Mutating a nanobody against thiamine-binding protein domain-containing protein

The target is thiamine-binding protein domain-containing protein, possibly a single domain of it: MPSFRATIQITGLRPGHAPEEVMDMAVAAVGASHVVEANQLDIVAGIPRITVRFMVVASEYDAENQFARNAAVSMAHGVNMVATTGALRTFRRSAGKWLTV

The starting nanobody, numbered sequentially rather than by an antibody scheme, is: QVQLAESGGGLVQAGGSLRLSCAASGRTFSILHMGWFRQAPGKERDFVAGITWSSGTKYYADSVKGRFTITRDNYKNTLYLQMDSLKPEDTAVYYCKGLSVDRSTGRYRFVWGQGTLVTVSS

Modelled complex:
């Protein structure tokens, strides 16, 4: 099964929402359609970043990448309900490395 | 809160079959997906198969494709793994894992079962 990760920068929290809701929205948005393998929060260059690792059903290479990009967009939509966001990126696991897709 | 309980493990000869079950129970939860993982002695816990709960989309590790079949029963909140053409290399403790959401709070939770031992003899 091809494995991917989606990352999104968090630039602020919308009024009336708790910080823990941001990860909950990210994981739920991806997990509705894909098996989620892991999630984490880190700080990169002073900016909080959420990462969700997930699987895509095996098919053709380009189709797998597009399903993953669609999952990342869904994650961003879910997160944007509770937070403001920056860069959204999608990576494919390939030969022990994460490649931008 | 959700709990997962595996059953169906045992000793089987190579080429044989086993069916594993994992029952999910608790209050006020929804399942997003569930899956099977396995851990052989001295090894890391590896993904075996997974299924999304609503759509029923199935995921398999390359090592088990064509031999294992994952299914679920939405009404019983039960996950199954049919393991056919078993090999000694399939010997491991098999764990059920789920991603659930508490319907009252919206909080997600990964949950693991206790594991069930599968031994495949040559």

However plausible they seem, the structures and binding effects described here are computed, not measured.

Q: How does the starting nanobody respond to His33Gln in CDR1 with Ser104Gly and Tyr108Phe in CDR3?

A: The variant is expected to be a weaker binder, so the start remains the parent sequence, the best design so far. Neither can be placed reliably on the target, leaving no contacts to explain the difference.

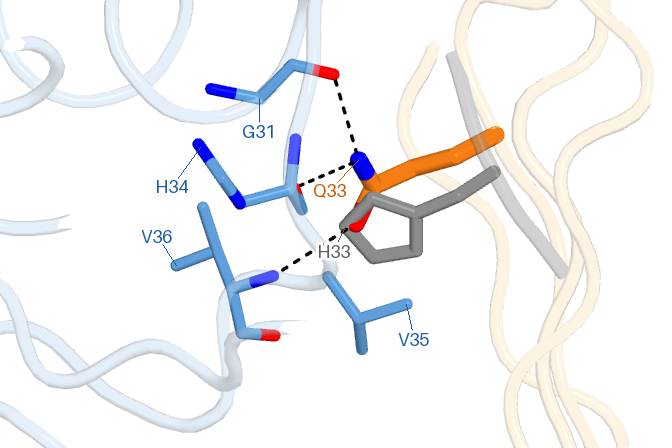
His33Gln (old side chain gray, new orange) with target Gly31, His34, Val35 and Val36 (blue). Only one of the repeated predictions is pictured each time, with dashes for its possible hydrogen bonds; the text goes by what most predictions agree on, which may be fewer bonds.

Q: What if His33Gln is paired with Thr52Ile in CDR2?

A: This is predicted to improve binding greatly, and the variant becomes the parent sequence. The nanobody now has a defined pose. Gln33 hydrogen-bonds to the backbone of target Gly31, His34 and Val36 and rests on Val35, while Ile52 lies against target Ser33, His34 and Val35. An amide suits exposed backbone, and isoleucine offers valine a nonpolar partner, but this variant cannot separate their contributions.

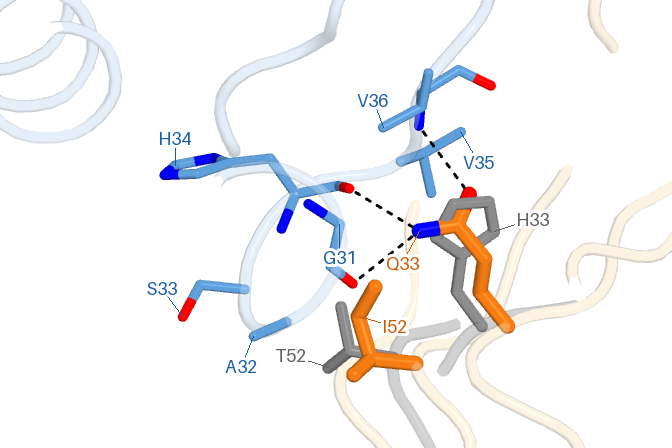
His33Gln and Thr52Ile with target residues Gly31 to Val36.

Q: What do Gly106Leu and Arg107Tyr do in CDR3?

A: They are predicted to impair binding and are dropped. Arg107 lies against target Glu20 and Asp24, forming a salt bridge with the latter, whereas Tyr107 only meets target Glu21. Gly106 grazes target Asp24, and Leu106 finds no lasting partner. Losing a positive charge beside this acidic helix is a likely cost.

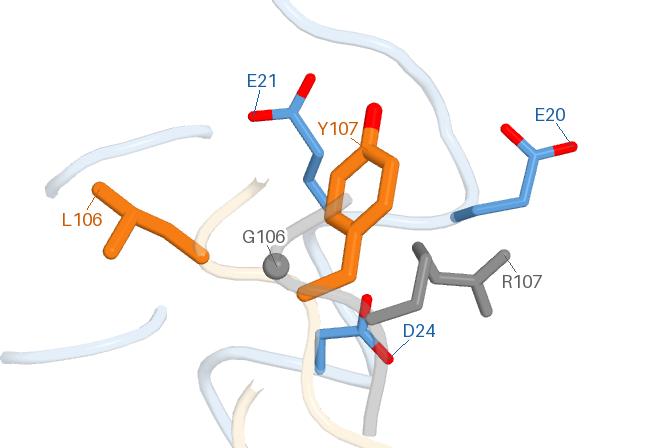
Arg107Tyr and Gly106Leu with target Glu20, Glu21 and Asp24.

Q: How does a variant with Gln33Glu, Gly50Thr and Arg107Gly fare?

A: It is expected to be a much weaker binder and is discarded. With no reliable pose, only the old contacts offer clues. Glutamate cannot donate hydrogen bonds to the target backbone as Gln33 can, threonine may crowd the spot where CDR2's Gly50 skims target Val35, and Gly107 cannot form the salt bridge with target Asp24.

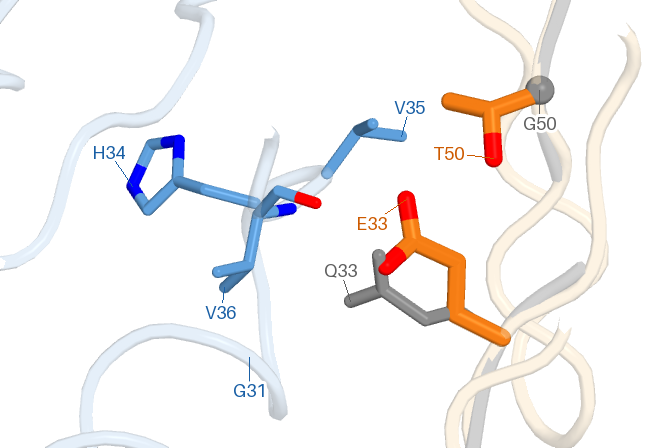
Gln33Glu and Gly50Thr, overlaid on the parent's pose, with target Gly31, His34, Val35 and Val36.

Q: What follows from Lys97Phe and Leu99Trp in CDR3?

A: The pair is predicted to impair binding severely, and the parent sequence stays. Lys97 hydrogen-bonds to the backbone of target Glu37, and Leu99 sits on target Val27. The variant has no dependable pose, perhaps because that bond is lost or the rings are too bulky.

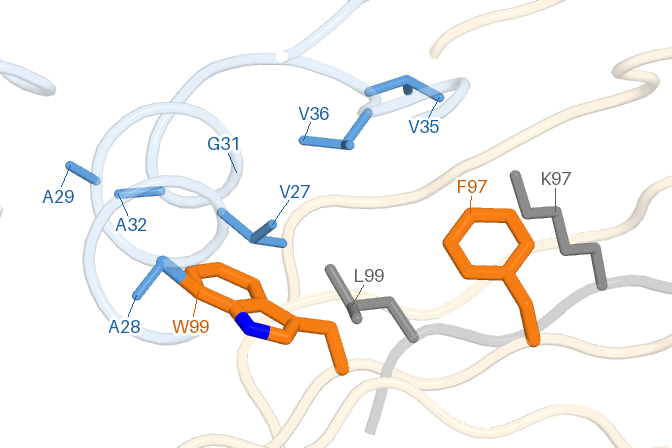
Leu99Trp and Lys97Phe with target residues including Val27, Ala28, Val35 and Val36.

Q: What is the effect of Phe29Ser, Gln33Asn and Tyr108His together?

A: A weaker binder is expected, so the set is not kept. Asn33 still bonds to the backbone of target Gly31 and His34 but misses Val35 and Val36, plausibly because it is shorter. Tyr108 rests on target Asp24 and Ala28; His108 instead meets Met23 and Val27 and hydrogen-bonds to Asp24. Position 29 in CDR1 has no stable contact either way. New contacts of Leu99 with target Val36 and Val101 with target Ala28 do not make up the loss.

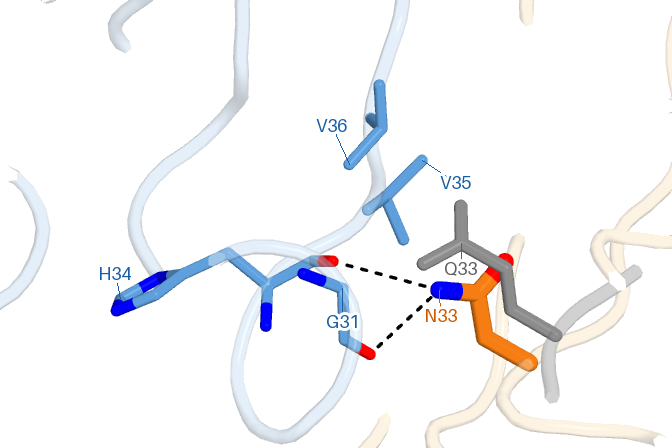
Gln33Asn with target Gly31, His34, Val35 and Val36.

Q: What about Gly106Phe, Tyr108His and Arg109Gly, all in CDR3?

A: This variant is expected to be a stronger binder and becomes the parent sequence. His108 keeps tyrosine's contacts with target Asp24 and Ala28 and adds a hydrogen bond from its own backbone to Asp24. Phe106 has no persistent contact, nor does either residue at 109, and the binder's Leu32 moves from target Gly31 to Ala28. Glycine may let the loop settle differently, but no single mutation can take the credit.

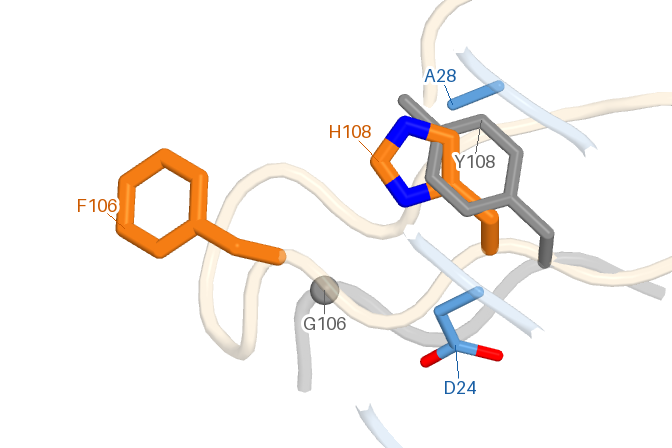
Tyr108His and Gly106Phe with target Asp24 and Ala28.

Q: What does Lys97Asp do by itself?

A: It is predicted to impair binding greatly and is rejected. No trustworthy pose remains. Aspartate is short and cannot replace lysine as a hydrogen-bond donor to the backbone of target Glu37, and its negative charge may also repel that glutamate.

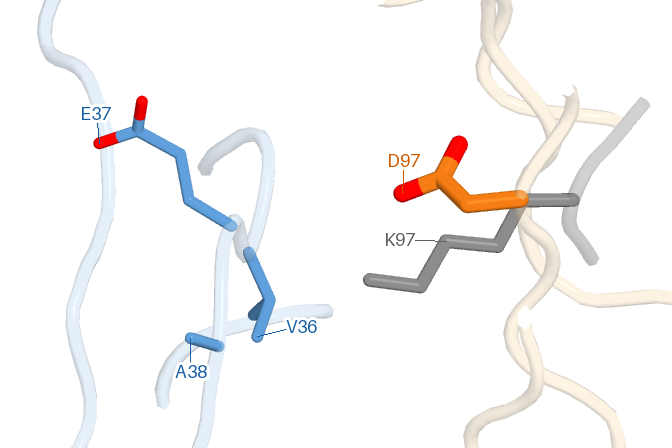
Lys97Asp with target Val36, Glu37 and Ala38.

Q: How do Ile52Asn, Tyr59Phe and His108Asn affect the design?

A: A much weaker binder is expected, and none is retained. Asn52 trades isoleucine's packing for hydrogen bonds to the backbone of target Gly31 and Ala32. In CDR2, Phe59 still touches target Met1, Val35 and Val57, but loses Met55, Val56 and tyrosine's hydrogen bond to the Ser33 backbone. Asn108 bonds to target Asp24 but leaves Ala28. Other contacts shift too, and the new polar bonds seem a poor exchange for the lost packing.

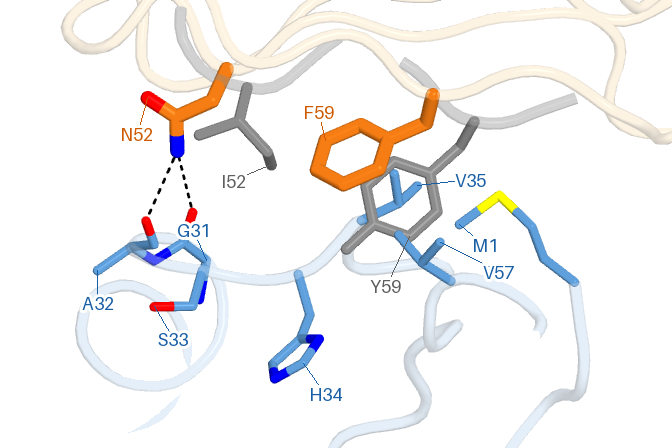
Tyr59Phe and Ile52Asn with target Met1, Gly31 to Val35, and Val57.

Q: What comes of Leu32Ser, Gly50Asp and Leu99Phe?

A: Together they are predicted to impair binding severely, so the parent sequence stands. The variant cannot be placed with confidence. Serine may give up Leu32's nonpolar contact with target Ala28, aspartate would bring charge beside target Val35, and phenylalanine may fit target Val27 less well than leucine.

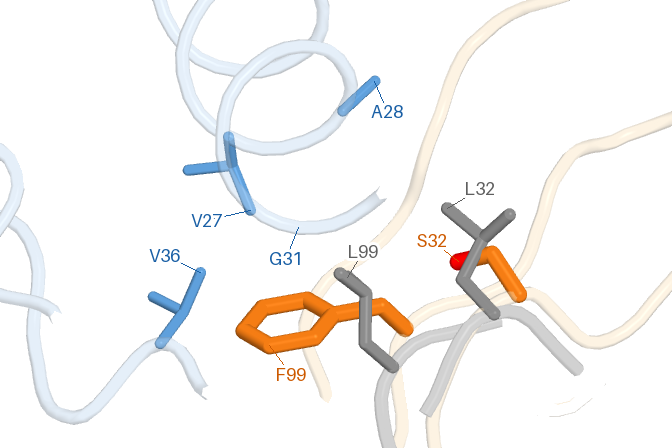
Leu99Phe and Leu32Ser with target Val27, Ala28, Gly31 and Val36.

Q: How does Ile52Tyr fare alone?

A: It is expected to give a far weaker binder and is dropped. The pose becomes uncertain, suggesting that the space isoleucine fills against target Ser33, His34 and Val35 cannot take a large aromatic ring.

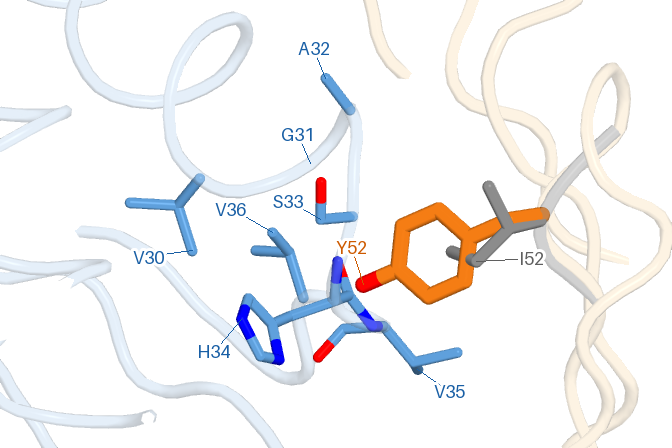
Ile52Tyr, overlaid on the parent's pose, with target Val30 to Val36.

Q: What happens with Gly50Val, Leu99Pro and Phe110Asn?

A: These are predicted to impair binding greatly and are not kept. Val50 packs against target Val35, but Pro99 loses target Val27. Phe110 in CDR3 covers target Val27 and Val36, whereas Asn110 only brushes Glu37, Ala38 and Asn39. The nanobody shifts and Ile52 loses its three packing partners, so the damage appears to spread across loops.

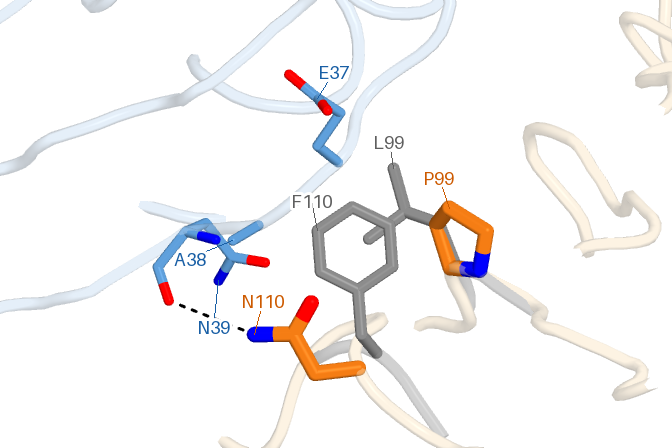
Phe110Asn and Leu99Pro, with the parent overlaid on the new pose, beside target Glu37, Ala38 and Asn39.

Q: What is the result of Gln33Ile, Ile52Leu and His108Met?

A: The variant is expected to be a much weaker binder and is set aside. It has no settled pose. Isoleucine's side chain cannot make Gln33's hydrogen bonds, leucine branches differently from Ile52, and methionine may disturb the loop at target Asp24. Any of these could contribute.

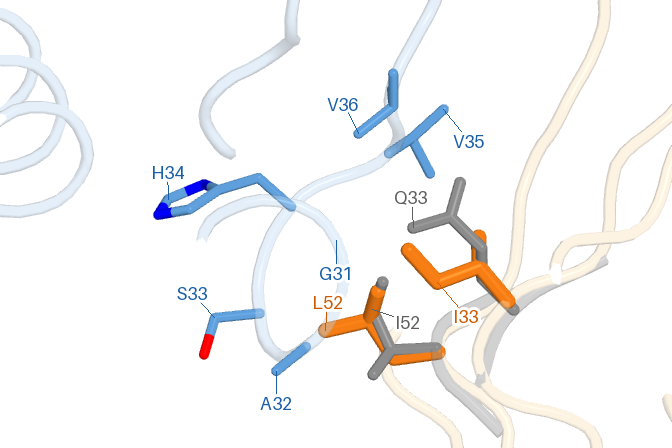
Gln33Ile and Ile52Leu, overlaid on the parent's pose, with target Gly31 to Val36.

Q: What does the single mutation Phe110Ser do?

A: It is predicted to impair binding, so phenylalanine stays. The ring rests on target Val27 and Val36, while serine makes no sustained contact. A small polar side chain probably leaves this hydrophobic patch uncovered.

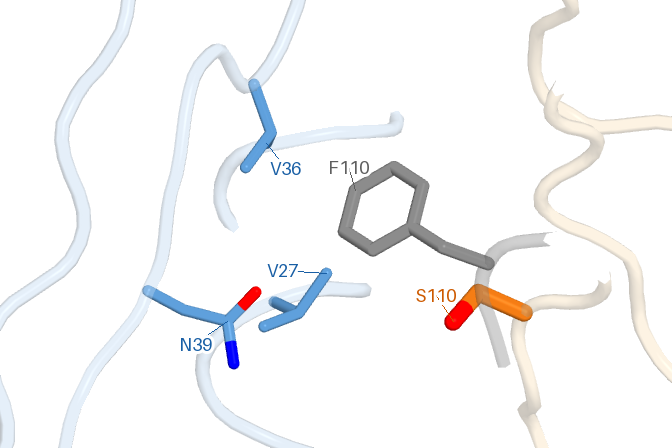
Phe110Ser with target Val27, Val36 and Asn39.

Q: Where do Ile31Glu, Ile52Val and His108Phe lead?

A: They are expected to make a far weaker binder and are discarded. No reliable pose emerges. Valine may underfill the space beside target Ser33 to Val35, and phenylalanine lacks histidine's polar groups near target Asp24. Ile31 in CDR1 has no stable target contact, so the part played by glutamate is unclear.

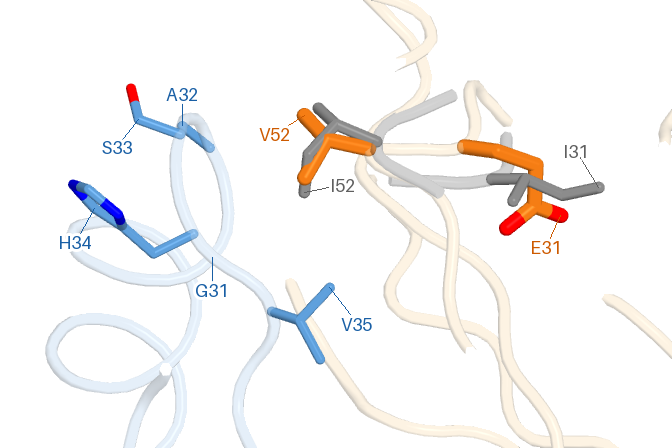
Ile52Val and Ile31Glu with target Gly31 to Val35.

Q: And Ile52Leu combined with Lys58Gly and Phe110Met?

A: This set is predicted to impair binding severely, leaving the parent sequence unchanged. The variant's placement is uncertain. Positions 52 and 110 stay hydrophobic, so shape may matter against the target's valines. Lys58 only grazes target Met1, though glycine there could loosen CDR2.

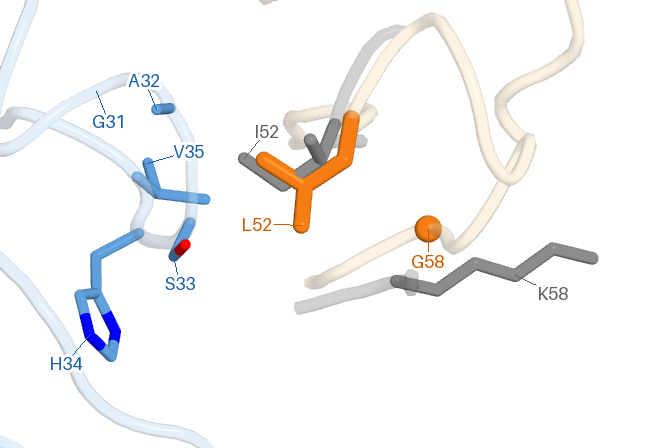
Ile52Leu and Lys58Gly with target Gly31 to Val35.

Q: What does Phe29Ser do on its own?

A: It is predicted to improve binding greatly and joins the parent sequence. Neither side chain holds a target contact, so the effect is presumably indirect, perhaps through the shape of CDR1. Leu32 moves from target Ala28 to Gly31 and Ala32, and Leu99 gains target Val36, while His108 loses target Ala28 and Phe110 loses target Val27. These exchanges do not clearly explain so large a gain. Its earlier appearance alongside Gln33Asn and Tyr108His shows how a group's outcome can mislead about one member.

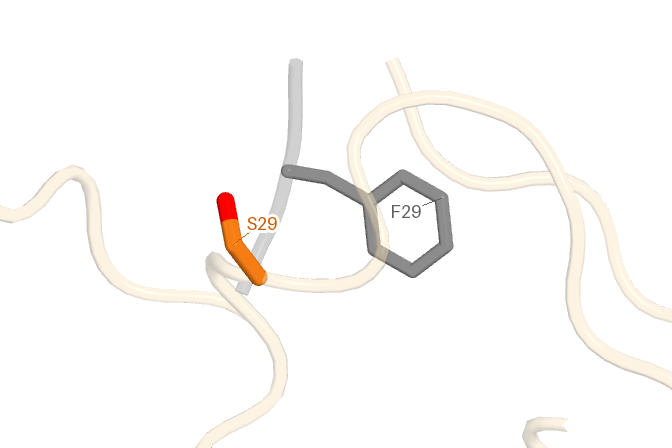
Phe29Ser, with the parent overlaid on the new pose and no target residue near enough to draw.

Q: What if Gln33His and Phe106Gly restore two starting residues?

A: Predicted binding is about unchanged, and the parent sequence is kept. His33 lies against target Gly31 and Val35 and retains only the hydrogen bond to the Val36 backbone. Phe106, which by now touches target Met25, gives way to a glycine that skims Asp24, and Leu32 loses target Ala32. Histidine seems tolerable here, hinting that Thr52Ile mattered more in the early pairing with His33Gln.

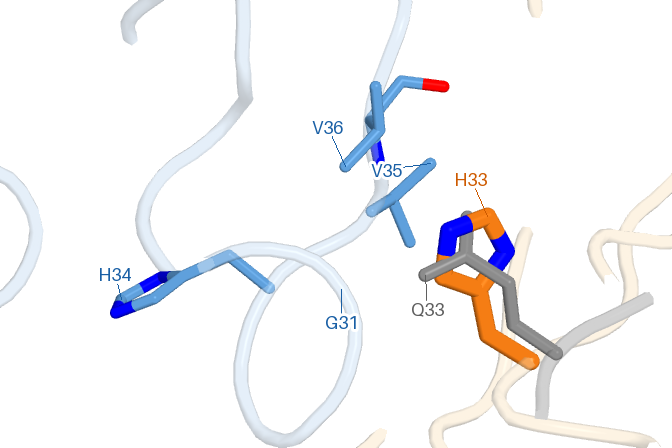
Gln33His with target Gly31, His34, Val35 and Val36.

Q: How does the design respond to Leu32Phe and Phe110Leu?

A: A much weaker binder is expected, and neither mutation is adopted. Phe32 keeps target Ala32 but exchanges Gly31 for Ala28, while Leu110 leaves target Val36 and scarcely reaches Asn39. Phe47 gains target Val35 and Lys97 bonds to the target Val36 backbone, but Tyr59 loses a hydrogen bond to target His34. Hydrophobic side chains of different shapes do not appear interchangeable here.

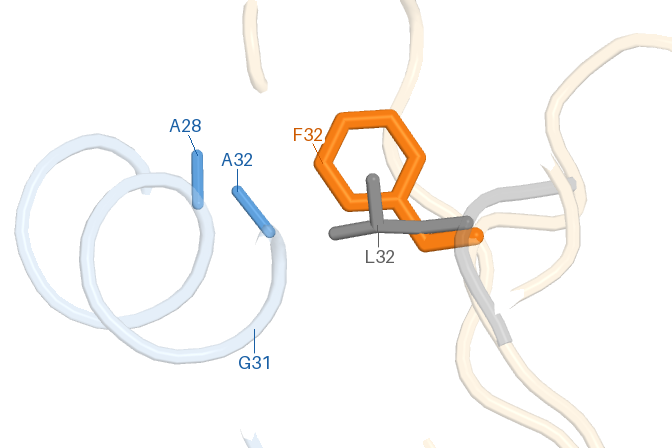
Leu32Phe with target Ala28, Gly31 and Ala32.

The best design overall carries Phe29Ser, His33Gln, Thr52Ile, Gly106Phe, Tyr108His and Arg109Gly. It has a confidently modelled interface and is expected to be a far stronger binder than the start: QVQLAESGGGLVQAGGSLRLSCAASGRTSSILQMGWFRQAPGKERDFVAGIIWSSGTKYYADSVKGRFTITRDNYKNTLYLQMDSLKPEDTAVYYCKGLSVDRSTFRHGFVWGQGTLVTVSS

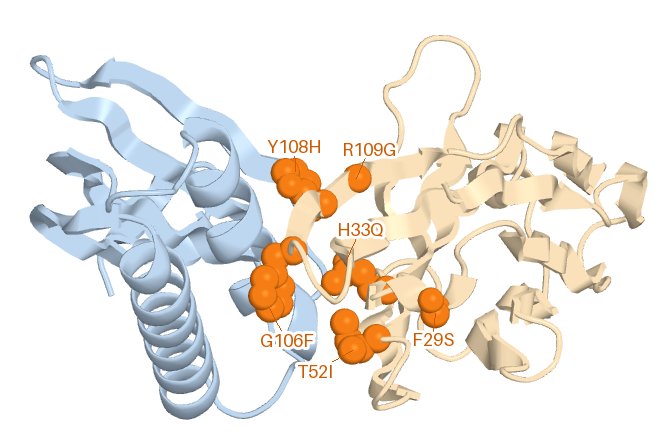
The whole complex, with the target pale blue, the binder pale orange and side chains that differ from the start as orange spheres.

The predictions favor a binder that holds both the target's Gly31 to Val36 stretch and the helix leading into it. Against that stretch they favor isoleucine at 52, where every variant with a replacement fares far worse, and a hydrogen-bonding side chain at 33, glutamine or perhaps histidine. Tyr59 adds a ring against target Met1, Val35 and Met55 to Val57, along with hydrogen bonds to Ser33 and His34. Framework residues Phe47 and Asp62 meet target Met55 and Met1, respectively.

Along the helix, the favored residues are a positive Arg107 and a polar His108 at target Asp24, with Leu32, Leu99 and Val101 on nearby nonpolar surface. The predictions also prefer aromatic Phe110 over target Val36, lysine at 97, and serine rather than phenylalanine at 29, outside the interface.

Single mutations argue against aspartate at 97, tyrosine at 52 and serine at 110. Less directly, combined mutations argue against replacing Gly50, putting an aromatic residue or proline at 99, and removing the charge at 107.